Redesigning a nanobody against a BrnT family toxin

The nanobody covered a stretch of beta sheet on a bacterial BrnT family toxin, together with neighboring loops and parts of helices. This surface offered a hydrophobic patch, an exposed strand backbone and many acidic side chains.

Target sequence: MASEFTWSEFTWDERKAASNLRRHGVAFETATKAFRDPFAVEQIDDREAYGEERINMLGMCDGVILFVTYTERGEEIRLISARRAERHEREHYFRENSS

Starting nanobody: QVQLVESGGALVQPGGSLRLSCAASGFPISRTNQRWYRQAPGKEREWVAAIKAIGRFKTYEDSVKGRFTISRDDARNTVYLQMNSLKPEDTAVYYCAAKRIRRFWEPSPDEGDQHWGQGTQVTVSS

In silico complex, binder last:
Amino acid sequence: MASEFTWSEFTWDERKAASNLRRHGVAFETATKAFRDPFAVEQIDDREAYGEERINMLGMCDGVILFVTYTERGEEIRLISARRAERHEREHYFRENSS
Amino acid sequence: QVQLVESGGALVQPGGSLRLSCAASGFPISRTNQRWYRQAPGKEREWVAAIKAIGRFKTYEDSVKGRFTISRDDARNTVYLQMNSLKPEDTAVYYCAAKRIRRFWEPSPDEGDQHWGQGTQVTVSS
């Protein structure tokens, strides 16, 4: 398990992490596990002026597909939000991985 | 035109090492997720290793952990698989695959965004 990880540091705003846990039931520490999914499906979200590209990821975490939003800052990954995937997102995940 | 070309497959003795290359043309690998797969005679194709677009998240199938290393060189538009401590059971045709990351506003078509190379043969035998 541990030998599967690349060496990246995760960062986040602690107030956003607490709010995310209350609203979605997903701790950001737990959400980092979705980055281990070799079959994760990602989209680049550069709509509007976010100031930087955001990436949306559908990634498997302990048997549950999460929808995680993050940005890259050099070698660090900054988590923005994480929630369980909705049905159409889970269907998308499996469709993208069926070929 | 989009193309992936693998190279570096060879016959090697057990315990030996090989470095496979996957050169991409027609698209930048910096915006793709790359994977190595292998297929042994009479077996299904299996995933071996993956590297995400950011270059920092690498994952491996259990039987190759600690022996194989995936990496990429964005300047050369090439993905590598360094294979050490090779065993007879590593004998297979190795394929690289790349899948581009779509932008959010693009239609979500299920057309073939994944590209495959032709494969390179690795044989591990005395």
């Amino acid at each position: 398990m541990a030998s599967e990880f690349t060496w990246s540091e995760f960062t986040w705003d602690e107030r956003k992490a607490a709010s995310n846990l209350r609203r979605h039931g997903v701790a950001f520490e737990t959400a980092t596990k979705a980055f281990r999914d070799p079959f994760a499906v990602e989209q680049i979200d550069d709509r509007e002026a976010y100031g930087e590209e955001r990436i949306n990821m559908l990634g498997m975490c302990d048997g549950v597909i999460l929808f995680v939003t993050y940005t890259e800052r050099g070698e660090e990954i900054r988590l923005i939000s994480a929630r369980r995937a909705e049905r159409h997102e889970r269907e998308h995940y499996f469709r993208e991985n069926s070929s | 035109q989009v193309q992936l070309v693998e190279s570096g497959g060879a016959l090697v003795q057990p315990g030996g090492s090989l470095r496979l290359s996957c050169a991409a043309s027609g698209f930048p690998i910096s915006r793709t997720n790359q994977r190595w797969y292998r297929q042994a005679p009479g077996k299904e194709r299996e995933w071996v290793a993956a590297i995400k677009a950011i270059g920092r998240f690498k994952t491996y199938e259990d039987s190759v952990k600690g022996r194989f290393t995936i990496s990429r060189d964005d300047a050369r538009n090439t993905v590598y698989l360094q294979m050490n401590s090779l065993k007879p059971e590593d004998t297979a045709v190795y394929y690289c695959a790349a899948k581009r990351i779509r932008r959010f506003w693009e239609p979500s078509p299920d057309e073939g965004d994944q590209h495959w190379g032709q494969g390179t043969q690795v044989t591990v035998s005395s």

Residues were numbered sequentially along each chain, without an antibody numbering scheme. All structures and changes in binding were computed, and none was confirmed by experiment.

In the starting model, the binder's CDR1 loop made polar contacts with target Glu42 and Glu53. CDR2 lay over target Phe10, Phe35 and Ile77, while CDR3 followed the target from Glu42 to Arg47 and also reached its Glu96. Each variant was made from the best design so far, called the baseline, and compared with it.

(1) F57R+R102Y seemed to hurt binding in the prediction. Binder Phe57 had rested on target Phe10, Phe35 and Ile77, and binder Arg102 had formed a salt bridge with target Glu96. The variant could not be placed reliably on the target. Putting a charge into a hydrophobic patch was a plausible cause, although the swaps were not separated. Neither was kept.

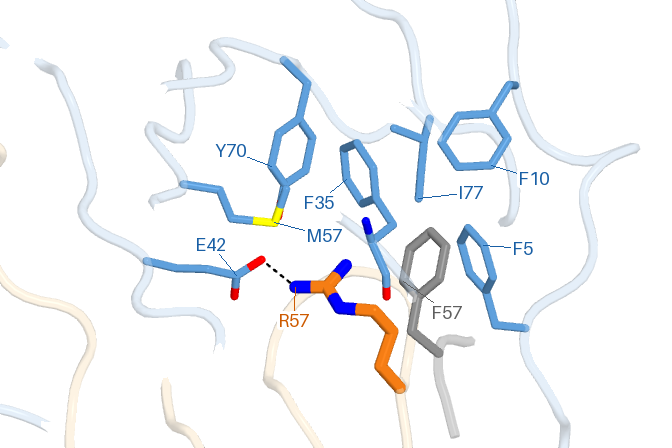
Binder swap F57R near target Phe10, Phe35 and Ile77, with the old side chain gray, the new one orange and target residues blue. Each close-up shows one of several predicted models, with close polar atoms joined by dashes; the text goes by what most predictions agree on, which may be fewer bonds.

(2) Next came R35T, which was predicted to leave binding about the same. Binder Arg35, in CDR1, had hydrogen-bonded to the backbone of target Pro38 and leaned on target Phe39; threonine made no lasting contact. Binder Ala50 also lost target Pro38, while binder Tyr60 gained target Glu4, perhaps in compensation. The baseline stood.

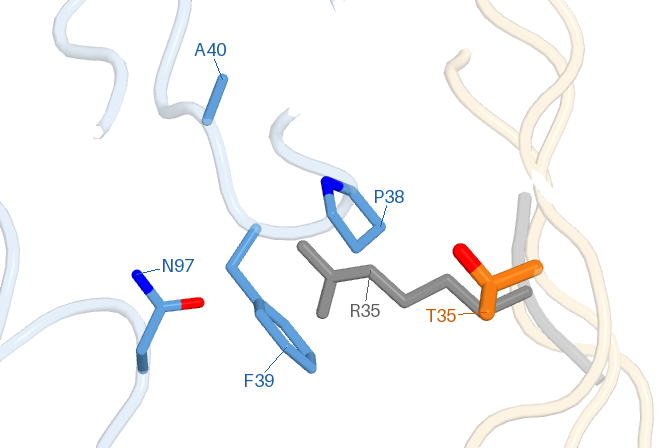
Binder swap R35T beside target Pro38, Phe39 and Ala40.

(3) R56K+S108K appeared binding-neutral in the model. In CDR2, lysine gave up the salt bridge between binder Arg56 and target Glu75. In CDR3, binder Lys108 paired with target Glu96, where serine had had no stable partner. The gain may have offset the loss, and the pair was not adopted.

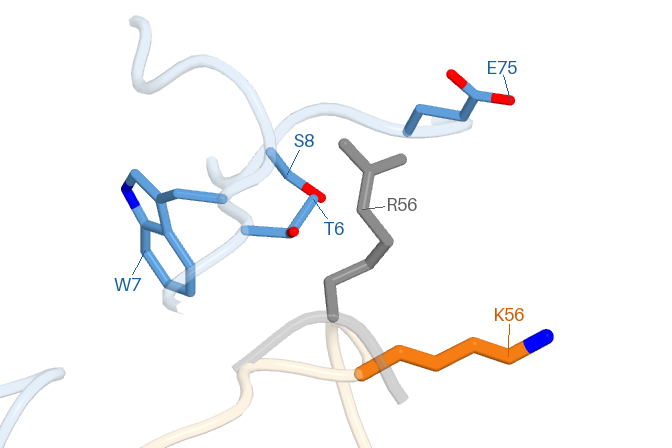
Binder swap R56K with target Thr6, Trp7, Ser8 and Glu75.

(4) With F57W+I101T installed, the nanobody was predicted to be an inferior binder. Binder Phe57 had occupied the hydrophobic patch, and binder Ile101 had lain along target Glu42, Gln43 and Ile44. The new contacts were too uncertain to describe. Tryptophan may have been too bulky, or threonine too small and polar, and both were dropped.

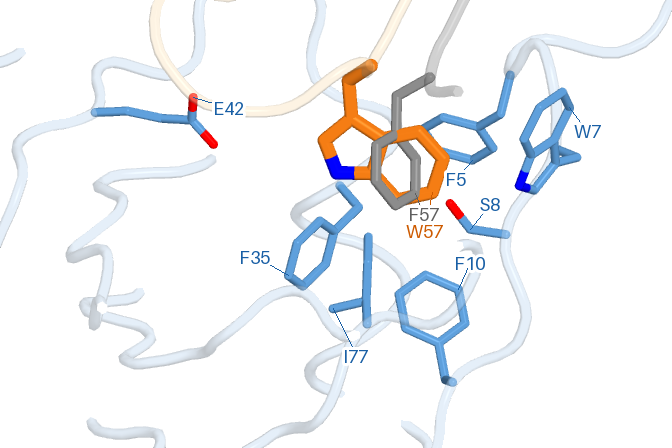
Binder swap F57W among target Trp7, Phe10, Phe35 and Ile77.

(5) For W105Y+S108Y, the model returned essentially unaltered binding. In CDR3, binder Trp105 had touched target Asp46, whereas tyrosine lay against target Arg47. Binder Tyr108 only grazed target Arg95 and Glu96, so its extra bulk apparently added little. The baseline was retained.

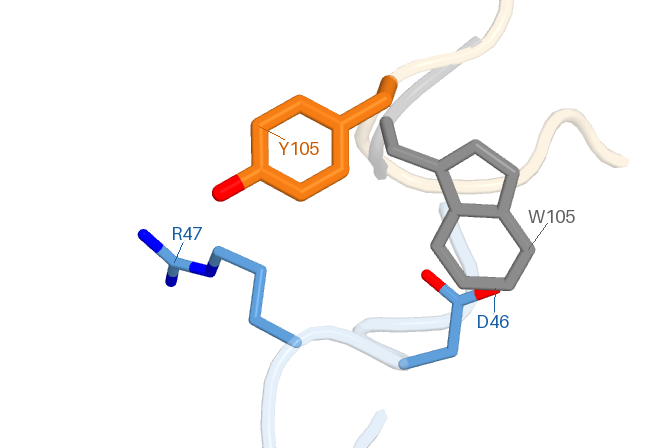
Binder swap W105Y next to target Asp46 and Arg47.

(6) N33L seemed not to matter for predicted binding. Binder Asn33, in CDR1, had hydrogen-bonded to target Glu42, while leucine merely brushed target Pro38 and Ala40. That bond therefore looked dispensable, possibly because binder Lys52 also engaged the same glutamate. Asparagine stayed.

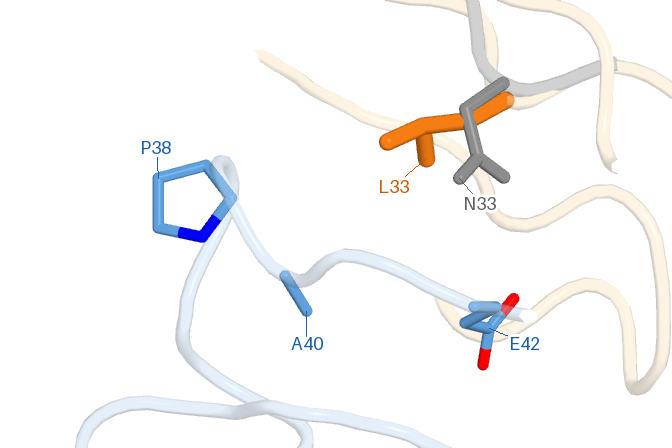
Binder swap N33L near target Pro38, Ala40 and Glu42.

(7) The next pair was F57I+R103E. It was predicted to hurt binding and was discarded. Isoleucine replaced the binder's ring on the hydrophobic patch, and glutamate replaced binder Arg103, which had formed salt bridges with target Asp46 and Glu53. Repulsion between acids was a reasonable suspect, but no dependable arrangement of the complex emerged to support it.

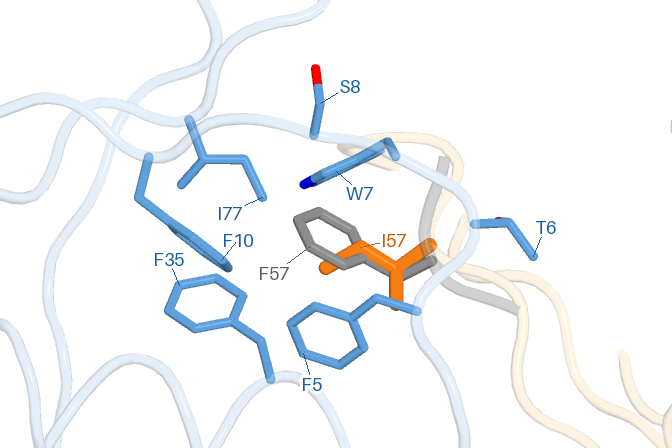
Binder swap F57I facing target Phe10, Phe35 and Ile77.

(8) T59D+S108R appeared to weaken modelled binding. Binder Thr59, in CDR2, had rested against target Arg36, and binder Ser108 had been free of steady contact. An aspartate might have been expected to suit the nearby arginine, but the variant's position on the target was uncertain, and the contacts left the result unexplained. The starting design remained the baseline.

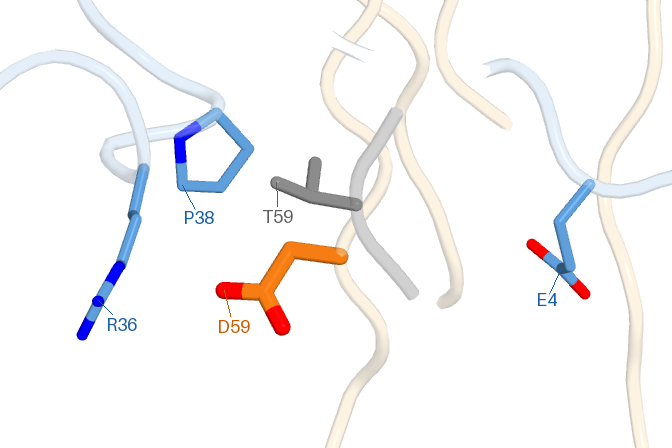
Binder swap T59D with target Glu4, Arg36 and Pro38.

(9) With I54F+R102Y in place, the nanobody was predicted to be a far superior binder. Binder Ile54, in CDR2, had touched target Glu72 and Ile77. Phenylalanine kept the former, left the latter and reached target Ile44, Ile55 and Tyr70. The backbone of binder Gly55 gained a hydrogen bond to target Glu72, while binder Arg56 stopped packing against target Glu75. Binder Tyr102 lost arginine's salt bridge to target Glu96 but preserved the backbone hydrogen bond with target Ile44. Broader hydrophobic coverage of the sheet plausibly contributed, though neither swap was tested alone. Both entered the baseline.

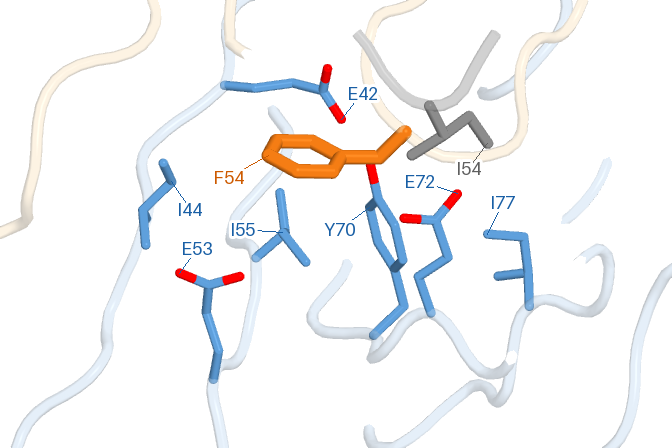
Binder swap I54F among target Ile44, Ile55, Tyr70, Glu72 and Ile77.

(10) The computed result for F54Y+F57M was impaired binding. Binder Tyr54 kept most of phenylalanine's contacts and hydrogen-bonded to target Glu53, but lost target Glu72. Binder Met57 held target Phe35 and gained Trp7, while leaving target Phe10 and Ile77. The cost of burying a hydroxyl, or poorer coverage of the patch, may have outweighed the new bond. Both phenylalanines stayed.

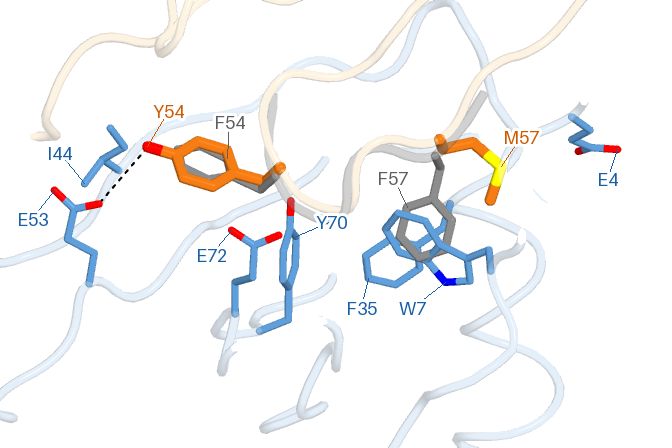
Binder swaps F54Y+F57M with target Trp7, Phe35, Ile44, Glu53 and Tyr70.

(11) I101V+Y102K seemed to harm predicted binding. Binder Val101 still met target Glu42, Gln43 and Ile44, and binder Lys102 kept the backbone bond to target Ile44. With the same partners before and after, the contacts did not explain the loss. The pair was set aside.

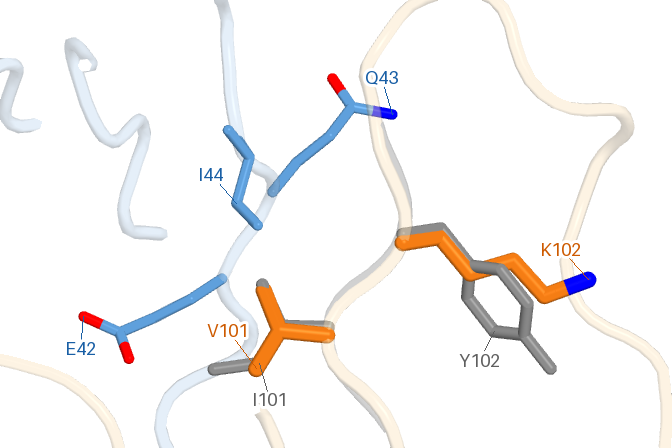
Binder swaps I101V+Y102K along target Glu42, Gln43 and Ile44.

(12) K58A+W105F followed, and it was predicted to help binding. Binder Lys58, in CDR2, had made no persistent contact, and alanine only skimmed target Thr6. In CDR3, binder Trp105 had by then been just grazing target Asp46, whereas phenylalanine settled against target Arg47. The smaller ring may have fitted better, but tyrosine had reached that arginine in variant 5 without a net gain, so the credit remained unassigned. Both swaps were carried forward.

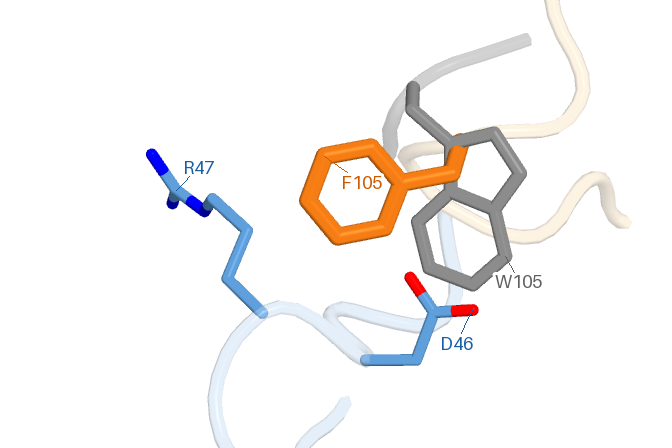
Binder swap W105F beside target Asp46 and Arg47.

(13) D113G appeared to strengthen binding in the model. Binder Asp113, in CDR3, had had no regular target partner, and glycine came only into light contact with target Glu96. So faint a contact hardly explained the gain. Removing a negative charge near an acidic surface may have helped, or glycine may have let the loop relax. The swap joined the baseline.

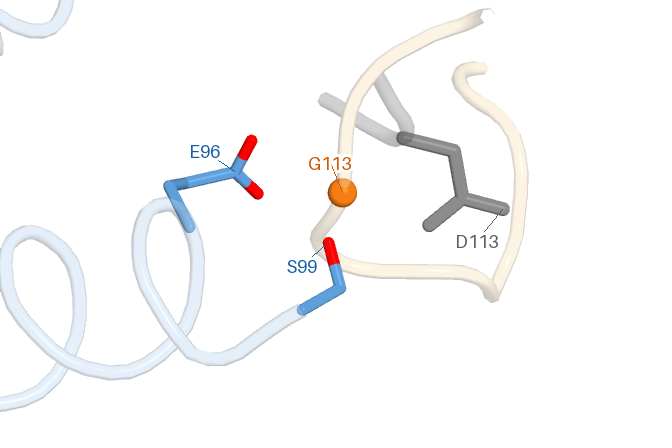
Binder swap D113G near target Glu96 and Ser99.

(14) Carrying F57I+F104N, the nanobody was expected to be a roughly equivalent binder. Binder Ile57 kept target Phe35 and Ile77 and traded target Ser8 and Phe10 for Phe5. Binder Asn104 lost phenylalanine's contacts with target Gln43, Asp46 and Arg47, but met target Asp45 and retained the backbone bond to target Ile44. A hydrophobic group on the patch and an intact strand pairing apparently sufficed. This also cast suspicion on R103E in variant 7, although the backgrounds differed. The baseline did not change.

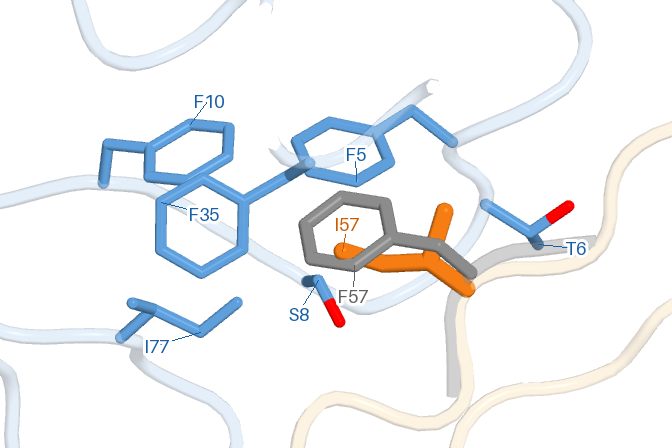
Binder swap F57I among target Phe5, Phe10, Phe35 and Ile77.

(15) For T59A+I101L, the model gave greatly impaired binding. Binder Thr59 had contacted target Phe5 and Arg36, whereas alanine met target Pro38. Binder Leu101 kept target Glu42 and Ile44 but lost Gln43. Elsewhere, binder Arg31 and Arg103 lost target Ile44, and the latter also lost target Asp46. Binder Tyr102 gained target Glu96, and binder Phe104 gained target Asp45. These scattered changes suggested that altered side-chain shape had shifted the loops, though either swap could have been responsible. Both were rejected.

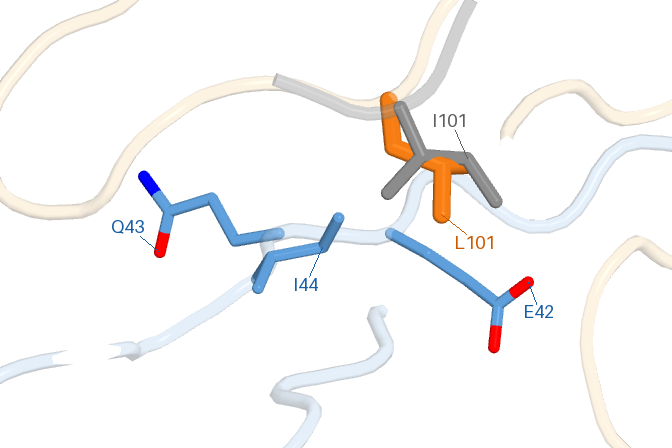
Binder swap I101L against target Glu42, Gln43 and Ile44.

(16) R103I seemed to hurt computed binding. Binder Arg103 had lain against target Ile44 and Asp46, and isoleucine reached only the former. A long, positively charged side chain probably suited this acidic region better, a reading consistent with variant 7. Arginine was retained.

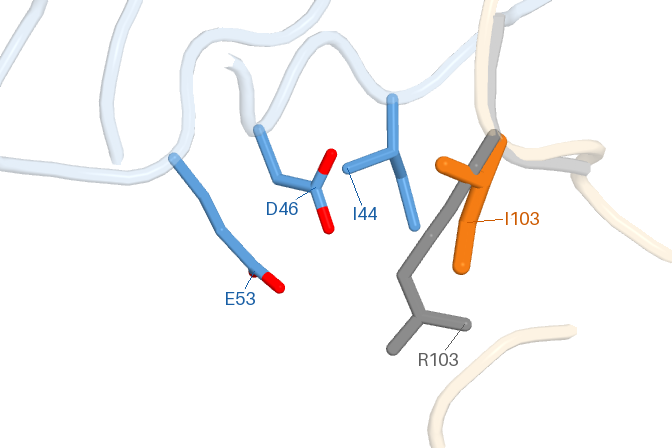
Binder swap R103I with target Ile44, Asp46 and Glu53.

The best design overall was variant 13, which carried I54F+K58A+R102Y+W105F+D113G. It was predicted to bind far better than the starting nanobody, and its interface was modelled with moderate confidence.

Final sequence: QVQLVESGGALVQPGGSLRLSCAASGFPISRTNQRWYRQAPGKEREWVAAIKAFGRFATYEDSVKGRFTISRDDARNTVYLQMNSLKPEDTAVYYCAAKRIYRFFEPSPDEGGQHWGQGTQVTVSS

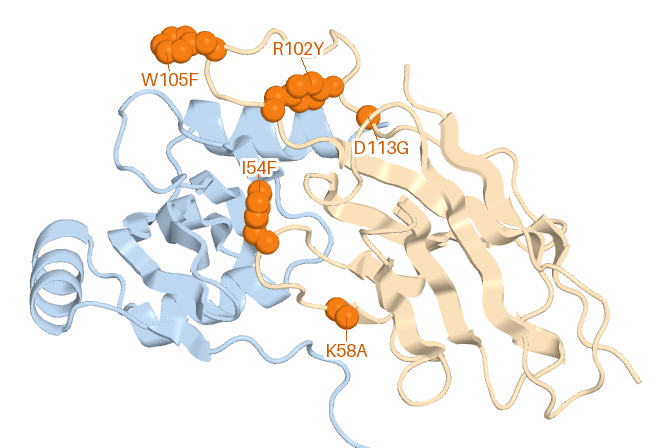
The whole final complex, with the target pale blue, the binder pale orange and the side chains that differ from the start as orange spheres.

Taken together, the predictions favored a binder that covered the target's hydrophobic surface with CDR2. At binder position 54 they favored phenylalanine, spread across target Ile44, Ile55 and Tyr70, although it arrived together with binder Tyr102. At position 57 they favored a hydrophobic group reaching both target Phe35 and Ile77. Phenylalanine served, and isoleucine was tolerated in one pairing, whereas arginine, tryptophan and methionine appeared only in pairs that fared worse.

In the binder's CDR3, the predictions favored isoleucine at 101, backbone hydrogen bonds from 102 and 104 to target Ile44, arginine at 103 and glycine over aspartate at 113. Phenylalanine at 105 was favored in company with alanine at 58. Binder positions 33, 35, 56, 104 and 108 accepted some swaps, alone or in pairs, without net benefit. The changes to avoid were acidic side chains facing the target's acidic regions, charge in the hydrophobic patch and, on the evidence of paired swaps only, even modest replacements of binder Thr59 or Ile101.